A minibinder against a Vibrio pyocin immunity protein

The starting design was a 66-residue, three-helix minibinder set against a pyocin immunity protein from Vibrio, or possibly one domain of it. All structures and binding outcomes here were computed, and none came from measurement.

Target sequence: MDSSNVIIQIDKQKYDNFIKENLSNENYKIYEDSLNYRKISVSDDDLIFEFNRKSNLLFSVEINDLSGKIFIPSEPFNNVMNRSQVQSFFGDPINSLPPRKALGIQTGWIEQYSWSDEQNLSVLIYHTYESEVIDGLIFMPASKVSWGEER

Starting binder: DKIQRILRSILNHQRTHPDEEDFRSFLRNLYKNVVRYDNDPEPIEWVKDVLREFGIDPEEVEAAMQ

Backbone model:
Amino acid sequence: MDSSNVIIQIDKQKYDNFIKENLSNENYKIYEDSLNYRKISVSDDDLIFEFNRKSNLLFSVEINDLSGKIFIPSEPFNNVMNRSQVQSFFGDPINSLPPRKALGIQTGWIEQYSWSDEQNLSVLIYHTYESEVIDGLIFMPASKVSWGEER
Amino acid sequence: DKIQRILRSILNHQRTHPDEEDFRSFLRNLYKNVVRYDNDPEPIEWVKDVLREFGIDPEEVEAAMQ
């Protein structure tokens, strides 16, 4: 699946139309995620779409498998790209969380970059701790990213 | 690794949805999903510890399941 076609639909596409237009030939699962959001999962969370329950609009696109089955927007992302290579392409991150213990487990960097000025989208990039390669991506509205305290 | 994916889900929620009531609802649903769909005791026990860390009683959540 080419993720670039769905990322542009953030804040524009409604839940029922999204399923009809993008998932009609896919096996997917629907999760009740929280009070205010619901998720659609493809390939056991390798690709996740999240919707605001009130507006029914697509809120975020999450990509957790970069091994080649899910196509990422053209350049620069791939499954061997490390943190230094990301920053060479995007420049300095808007915000960052350094490696730390979260709920008893060692994490890597989490960093926010501008993705689309026209749509005011950011991409959040999760890096592995040891090699700093990309471990996950979230595309979402820049104004909605929260850098609150983690445990 | 199942625990790593669950941790990712928790961290994502904190980055995207800062509302505390929504987060507690998310944690309750997370535990319900793990109990319903995952028969491995290790992820279940880890999520129980997470719930307790945030002041949520796992037995109360189990009792509310049908």

The binder's first helix lay across the target's strands near Tyr126, and its second ran beside the target loop from Asp33 to Asn36. The third joined the first around the target's Leu103 and Ile105. Each variant was made from the best design so far, the incumbent, and compared with it.

The first variant had tyrosine in place of Arg8 and aspartate in place of Glu53. Arg8 had paired with the target's Asp135, hydrogen-bonded to Asn64 and leaned on Tyr126, while Glu53 only grazed Leu103. Predicted affinity was lower. Tyr8 reached the target's Thr107, Gly108 and Tyr126, and Asp53 made no lasting contact. A neutral ring cannot form a salt bridge, which probably mattered.

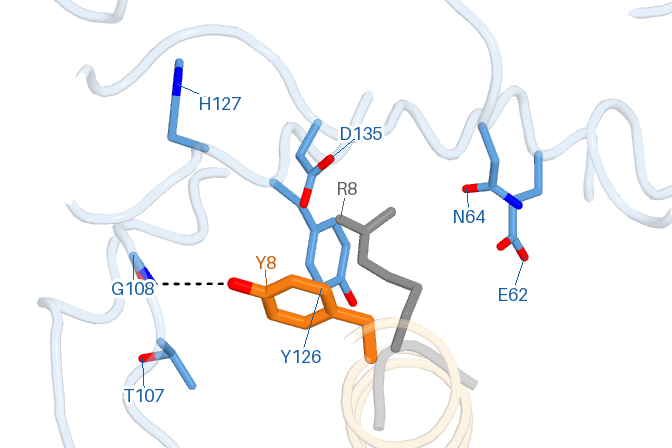
Tyrosine in place of Arg8 near the target's Asn64, Tyr126 and Asp135, with the old side chain gray, the new one orange and target residues blue. Here and below, any dashes link polar atoms that lie close in one sampled model; the discussion ignores those that don't recur across predictions.

Next came lysine in place of both His17 and Glu53. The histidine had hydrogen-bonded to the target's Tyr37 and Glu50 and rested on Phe59; the glutamate had brushed Leu103. Predicted affinity was higher, and this became the incumbent. Lys17 formed a salt bridge with the target's Glu50, and Lys53 lay against Leu103. Lysine offers both a charged tip and a greasy stem, and either replacement could have helped.

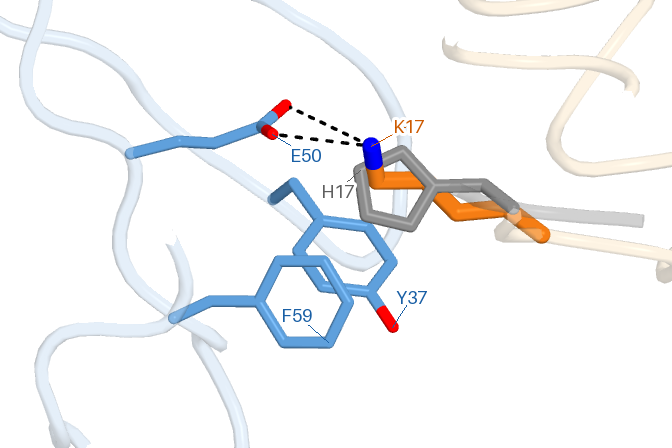
Lysine in place of His17, with the target's Tyr37, Glu50 and Phe59.

Leucine then went in place of Ile3, which touched the target's Ile105, and phenylalanine in place of His13, which scarcely reached Ser34. Again predicted affinity was higher, and both were carried forward with the lysines. Leu3 kept the Ile105 contact, while Phe13 settled against the target's Ser34 and Tyr37. Better aromatic packing is a plausible reason, though it was not isolated. Lys17 now rested on the target's Ser146, with no steady salt bridge.

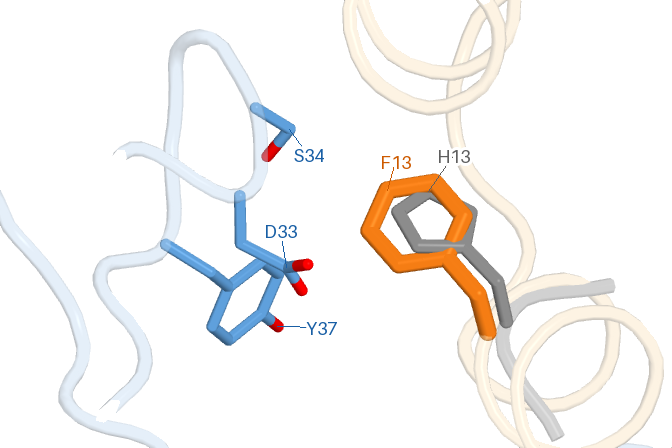
Phenylalanine in place of His13, with the target's Asp33, Ser34 and Tyr37.

Another variant put glutamate in place of the binder's Tyr37, which lay on the target's Tyr31, and glycine in place of Asn39, which had no regular partner. Predicted affinity was about the same, so the incumbent stayed. Glu37 bonded to the target's Lys29 and Tyr31 but also approached Asp44, so attraction and repulsion may have cancelled. Gly39 remained out of contact.

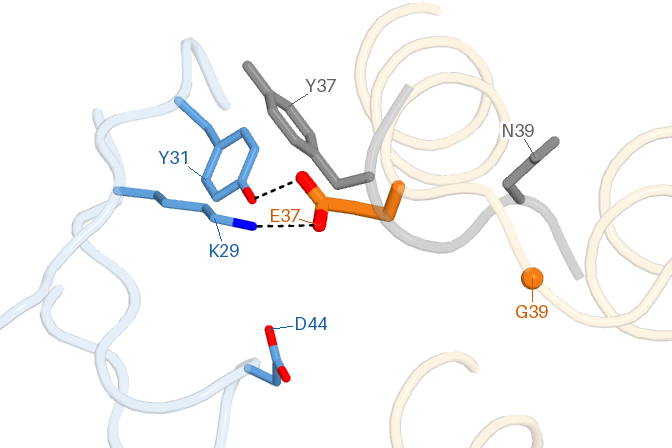
Glutamate in place of the binder's Tyr37 and glycine in place of Asn39, with the target's Lys29, Tyr31 and Asp44.

Tyrosine in place of Asn12 was combined with leucine in place of Lys17. Asn12 had hydrogen-bonded to the target's Glu62 and Tyr126, and Lys17 had touched Ser146. The result was lower predicted affinity. Tyr12 turned to the target's Phe59, Met140 and Lys144, and Leu17 made only glancing contacts. The binder shifted, and its Arg5 lost the salt bridge to the target's Asp46. The ring may have been too bulky for the asparagine's polar site.

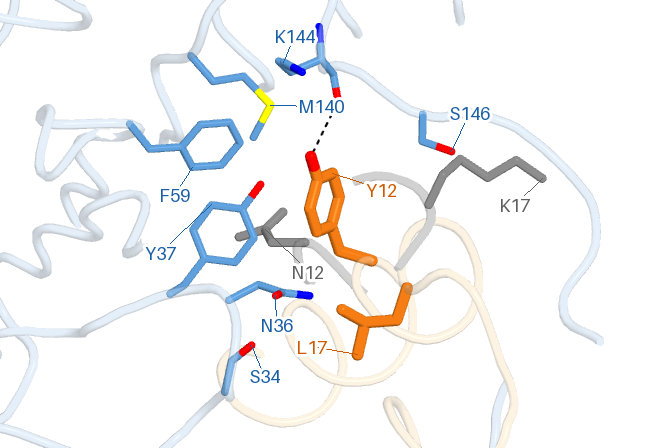
Tyrosine in place of Asn12 and leucine in place of Lys17, with target residues including Phe59, Met140, Lys144 and Ser146.

Glutamate in place of the binder's Tyr37 returned, now with threonine in place of Pro18. The tyrosine had rested on the target's Tyr31, and the proline had no steady partner. Predicted affinity hardly moved. Glu37 packed and hydrogen-bonded against the target's Tyr31, while Thr18 just brushed Asn36. Position 37 did not appear to need a ring.

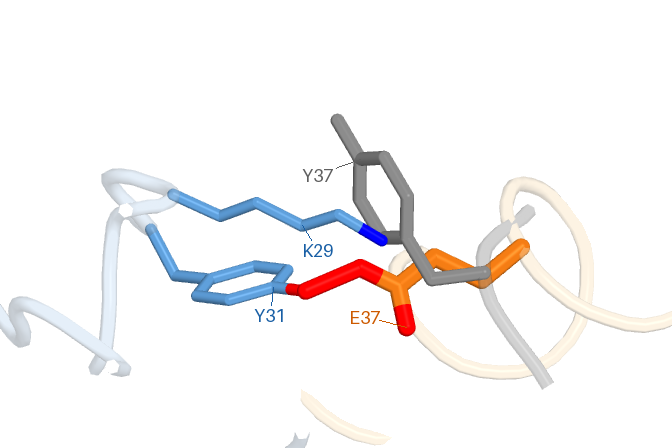
Glutamate in place of the binder's Tyr37, with the target's Lys29 and Tyr31.

Glutamine in place of Arg5 came with leucine in place of Phe26. Arg5 had paired with the target's Asp46 and bonded to the backbone of Asp44 and Asn64; Phe26 had touched the target's Asp33. For this pair, predicted affinity was lower. Leu26 kept its contact, but Gln5 merely leaned on Asn64. Losing the positive charge beside an acidic loop was the likelier cause.

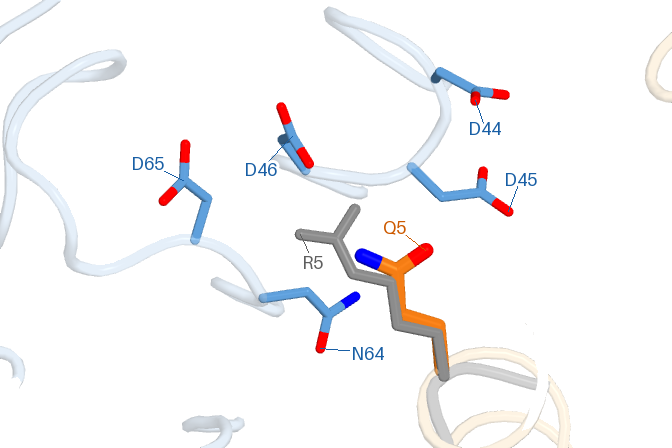
Glutamine in place of Arg5, with the target's Asp44, Asp45, Asp46 and Asn64.

On the second helix, asparagine went in place of Asp22 and phenylalanine in place of Tyr37. Asp22 had hydrogen-bonded along the target's Ser34, Leu35 and Asn36, and the tyrosine had met Tyr31. Predicted affinity came out lower. Phe37 lay against the target's Lys29 and Tyr31, but Asn22 only touched Leu35. A carboxylate accepts hydrogen bonds more strongly than an amide, which may explain the loss of that network.

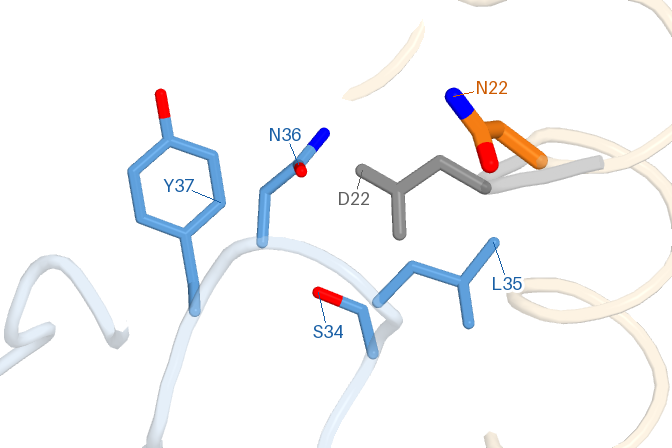
Asparagine in place of Asp22, with the target's Ser34, Leu35 and Asn36.

Isoleucine in place of Thr16 was tried with valine in place of Asn33, at positions that touched the target's Phe59 and Tyr31, respectively. Predicted affinity was essentially unchanged. Both contacts survived, and Ile16 also reached the target's Tyr37. Extra hydrophobic surface seemed to be tolerated here without reward.

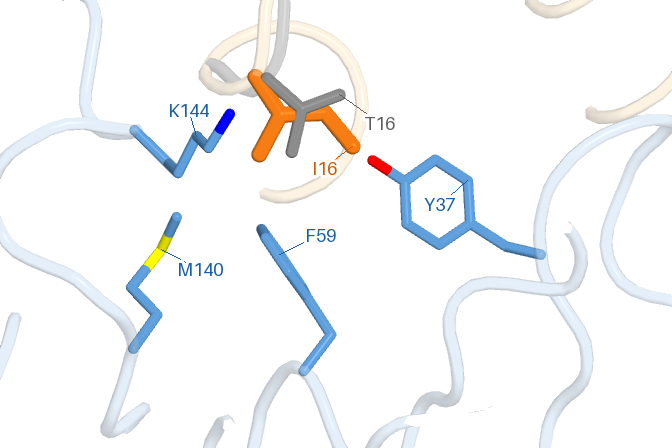
Isoleucine in place of Thr16, with the target's Tyr37, Phe59 and Met140.

Alanine was then put in place of Arg5, the partner of the target's Asp46, and tryptophan in place of Phe13, which lay on the target's Ser34 and Tyr37. Predicted affinity was much lower. Ala5 lost touch with the target, Trp13 kept only the tyrosine, and the binder's Asn12 lost its hydrogen bonds. Removing the arginine probably hurt, as with glutamine, but the larger ring may have contributed.

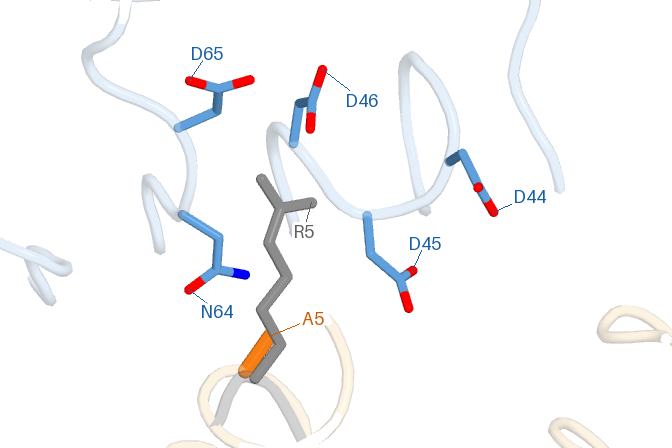
Alanine in place of Arg5, with the target's Asp44, Asp46 and Asn64.

The next variant carried threonine in place of Arg15 and methionine in place of Lys17. Arg15 had hydrogen-bonded to the target's Tyr126 and stretched over Ser146 and Trp147, and Lys17 had also touched Ser146. Its predicted affinity was lower. Met17 preserved that contact, whereas Thr15 retained only a backbone-to-backbone bond with Ser146. Threonine was presumably too short to reach the aromatic residues.

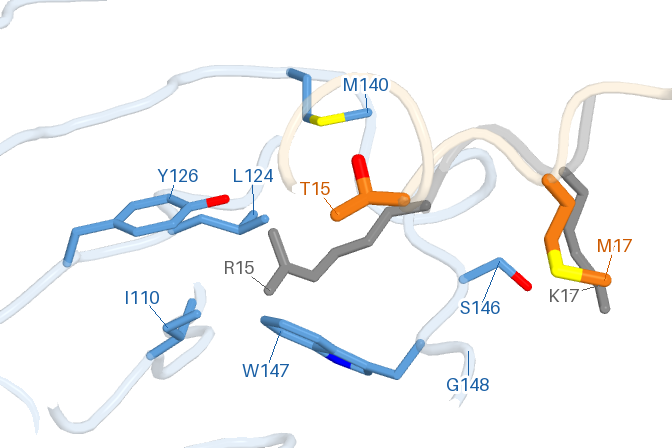
Threonine in place of Arg15 and methionine in place of Lys17, with the target's Tyr126, Ser146 and Trp147.

Isoleucine in place of Leu3, beside the target's Ile105, restored the starting residue and was paired with glutamate in place of Arg8, the partner of Asn64 and Asp135. This left predicted affinity far lower. Ile3 hardly reached Ile105, and Glu8 kept only a contact with Tyr126. A negative charge near the target's Asp135 and Glu62 was the likely main cost.

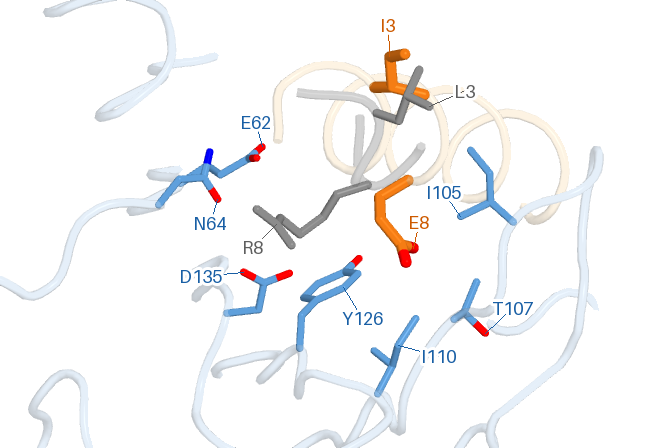
Glutamate in place of Arg8 and isoleucine in place of Leu3, with the target's Glu62, Ile105, Tyr126 and Asp135.

Alanine in place of Arg15, which met the target's Tyr126, Ser146 and Trp147, was joined by aspartate in place of Glu21, which rested on Leu35. Lower predicted affinity followed. Ala15 kept just the backbone bond to Ser146, Asp21 fell almost out of reach of Leu35, and hydrogen bonds from the binder's Asn12 disappeared. As with threonine, the backbone bond alone seemed insufficient, though the shorter Asp21 may have shared the blame.

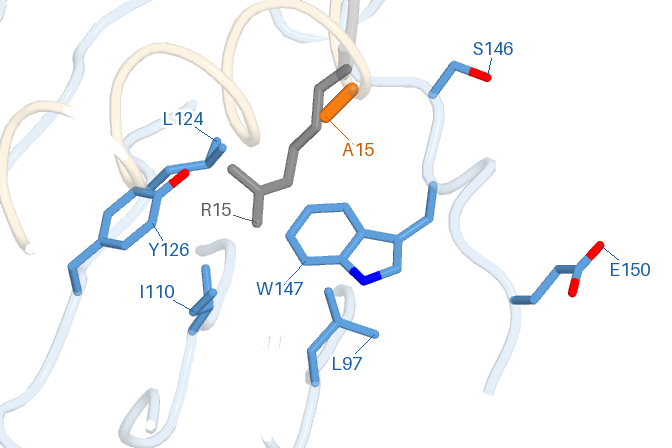
Alanine in place of Arg15, with the target's Leu124, Tyr126, Ser146 and Trp147.

On the third helix, lysine went in place of Glu42, which had no steady partner, and tyrosine in place of Trp46, which bonded to the backbone of the target's Leu103 and covered Ile105. There was little change in predicted affinity. Lys42 stayed clear of the target, while Tyr46 kept the hydrogen bond and lay against both residues. Either donor-bearing ring apparently served.

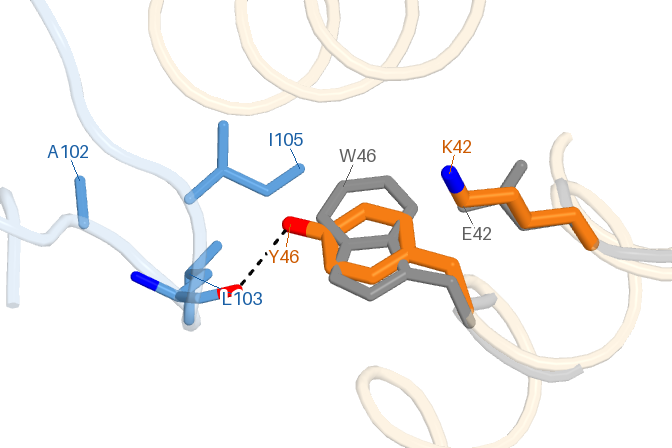
Tyrosine in place of Trp46 and lysine in place of Glu42, with the target's Ala102, Leu103 and Ile105.

Arginine in place of Leu11 came with alanine in place of Ser25. Leu11 had only skimmed the target's Arg100, Ile110 and Tyr126, while Ser25 had nestled against Ser34 and bonded to the backbone of Leu35. Predicted affinity was much lower. Arg11 reached the target's Leu103, Glu149 and Glu150, but Ala25 lost contact, and the binder's Ile10 left Leu103. The arginine may have disturbed the first helix, or the missing hydroxyl may have loosened the second.

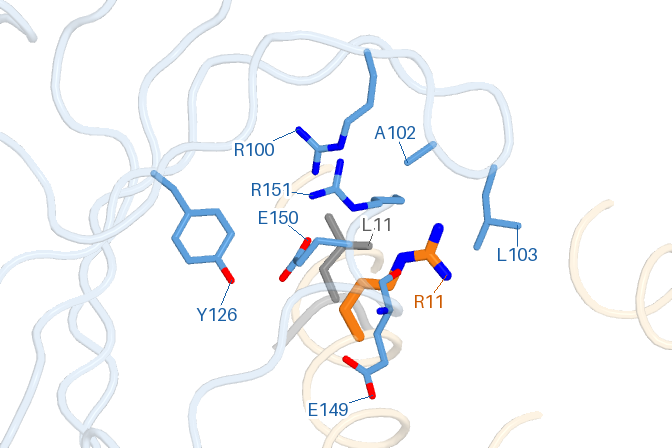
Arginine in place of Leu11, with the target's Arg100, Leu103, Glu149 and Glu150.

Lysine was put in place of Arg8, which met the target's Asn64, Tyr126, Asp135 and Gly136, and aspartate in place of Asn33, which touched Tyr31. Here predicted affinity was far lower. Lys8 still bonded to Asn64 and the Asp135 backbone but formed no salt bridge. The binder's Asp33 kept the Tyr31 contact and bonded to the backbone of the target's Glu32. Position 8 seemed to need arginine's geometry as well as its charge, although the new acid beside an acidic stretch may also have hurt.

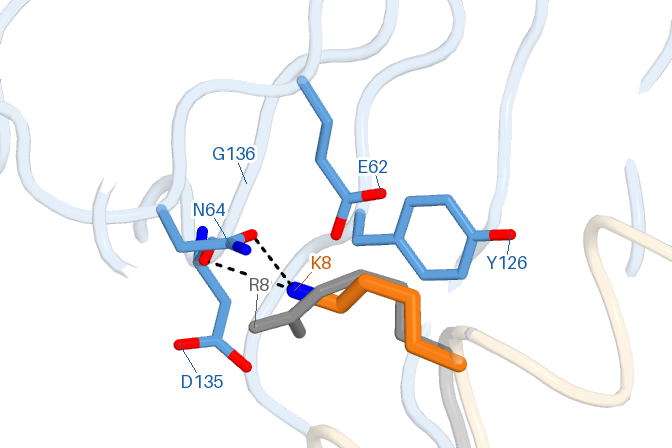
Lysine in place of Arg8, with the target's Asn64, Tyr126, Asp135 and Gly136.

The best design overall was the third variant, carrying Leu3, Phe13, Lys17 and Lys53. Its predicted affinity was much higher than the starting design's, and its interface was modelled with confidence.

Final binder: DKLQRILRSILNFQRTKPDEEDFRSFLRNLYKNVVRYDNDPEPIEWVKDVLRKFGIDPEEVEAAMQ

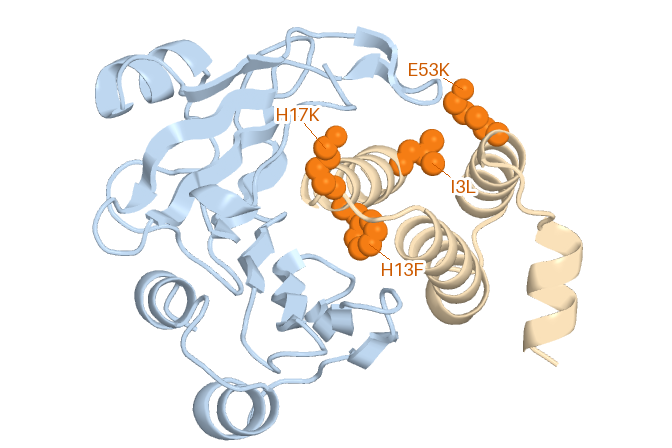
The final complex, with the target pale blue, the binder pale orange and the side chains that differ from the start as orange spheres.

Because replacements came in pairs, the lessons for single positions are inferences. The predictions favored a first helix with arginine at 5 for the target's Asp46, at 8 for Asp135 and Asn64, and at 15 for Tyr126 and Trp147. A compact polar asparagine suited position 12, and phenylalanine at 13 met the target's Tyr37. On the second helix, they favored aspartate at 22 and serine at 25 for hydrogen bonds to the target loop around Leu35. The target's Leu103 and Ile105 were covered by hydrophobic side chains at binder positions 3, 7, 10, 50 and 54, the stem of Lys53, and tryptophan or tyrosine at 46. Lysine was favored at 17, though its contacts varied.

Binder positions 16, 18, 37, 39 and 42 looked permissive. The predictions argued against shortening or neutralizing those arginines, placing an acid or even lysine at 8, introducing a bulky ring at 12 or arginine at 11, and giving up the hydrogen bonds from 22 and 25.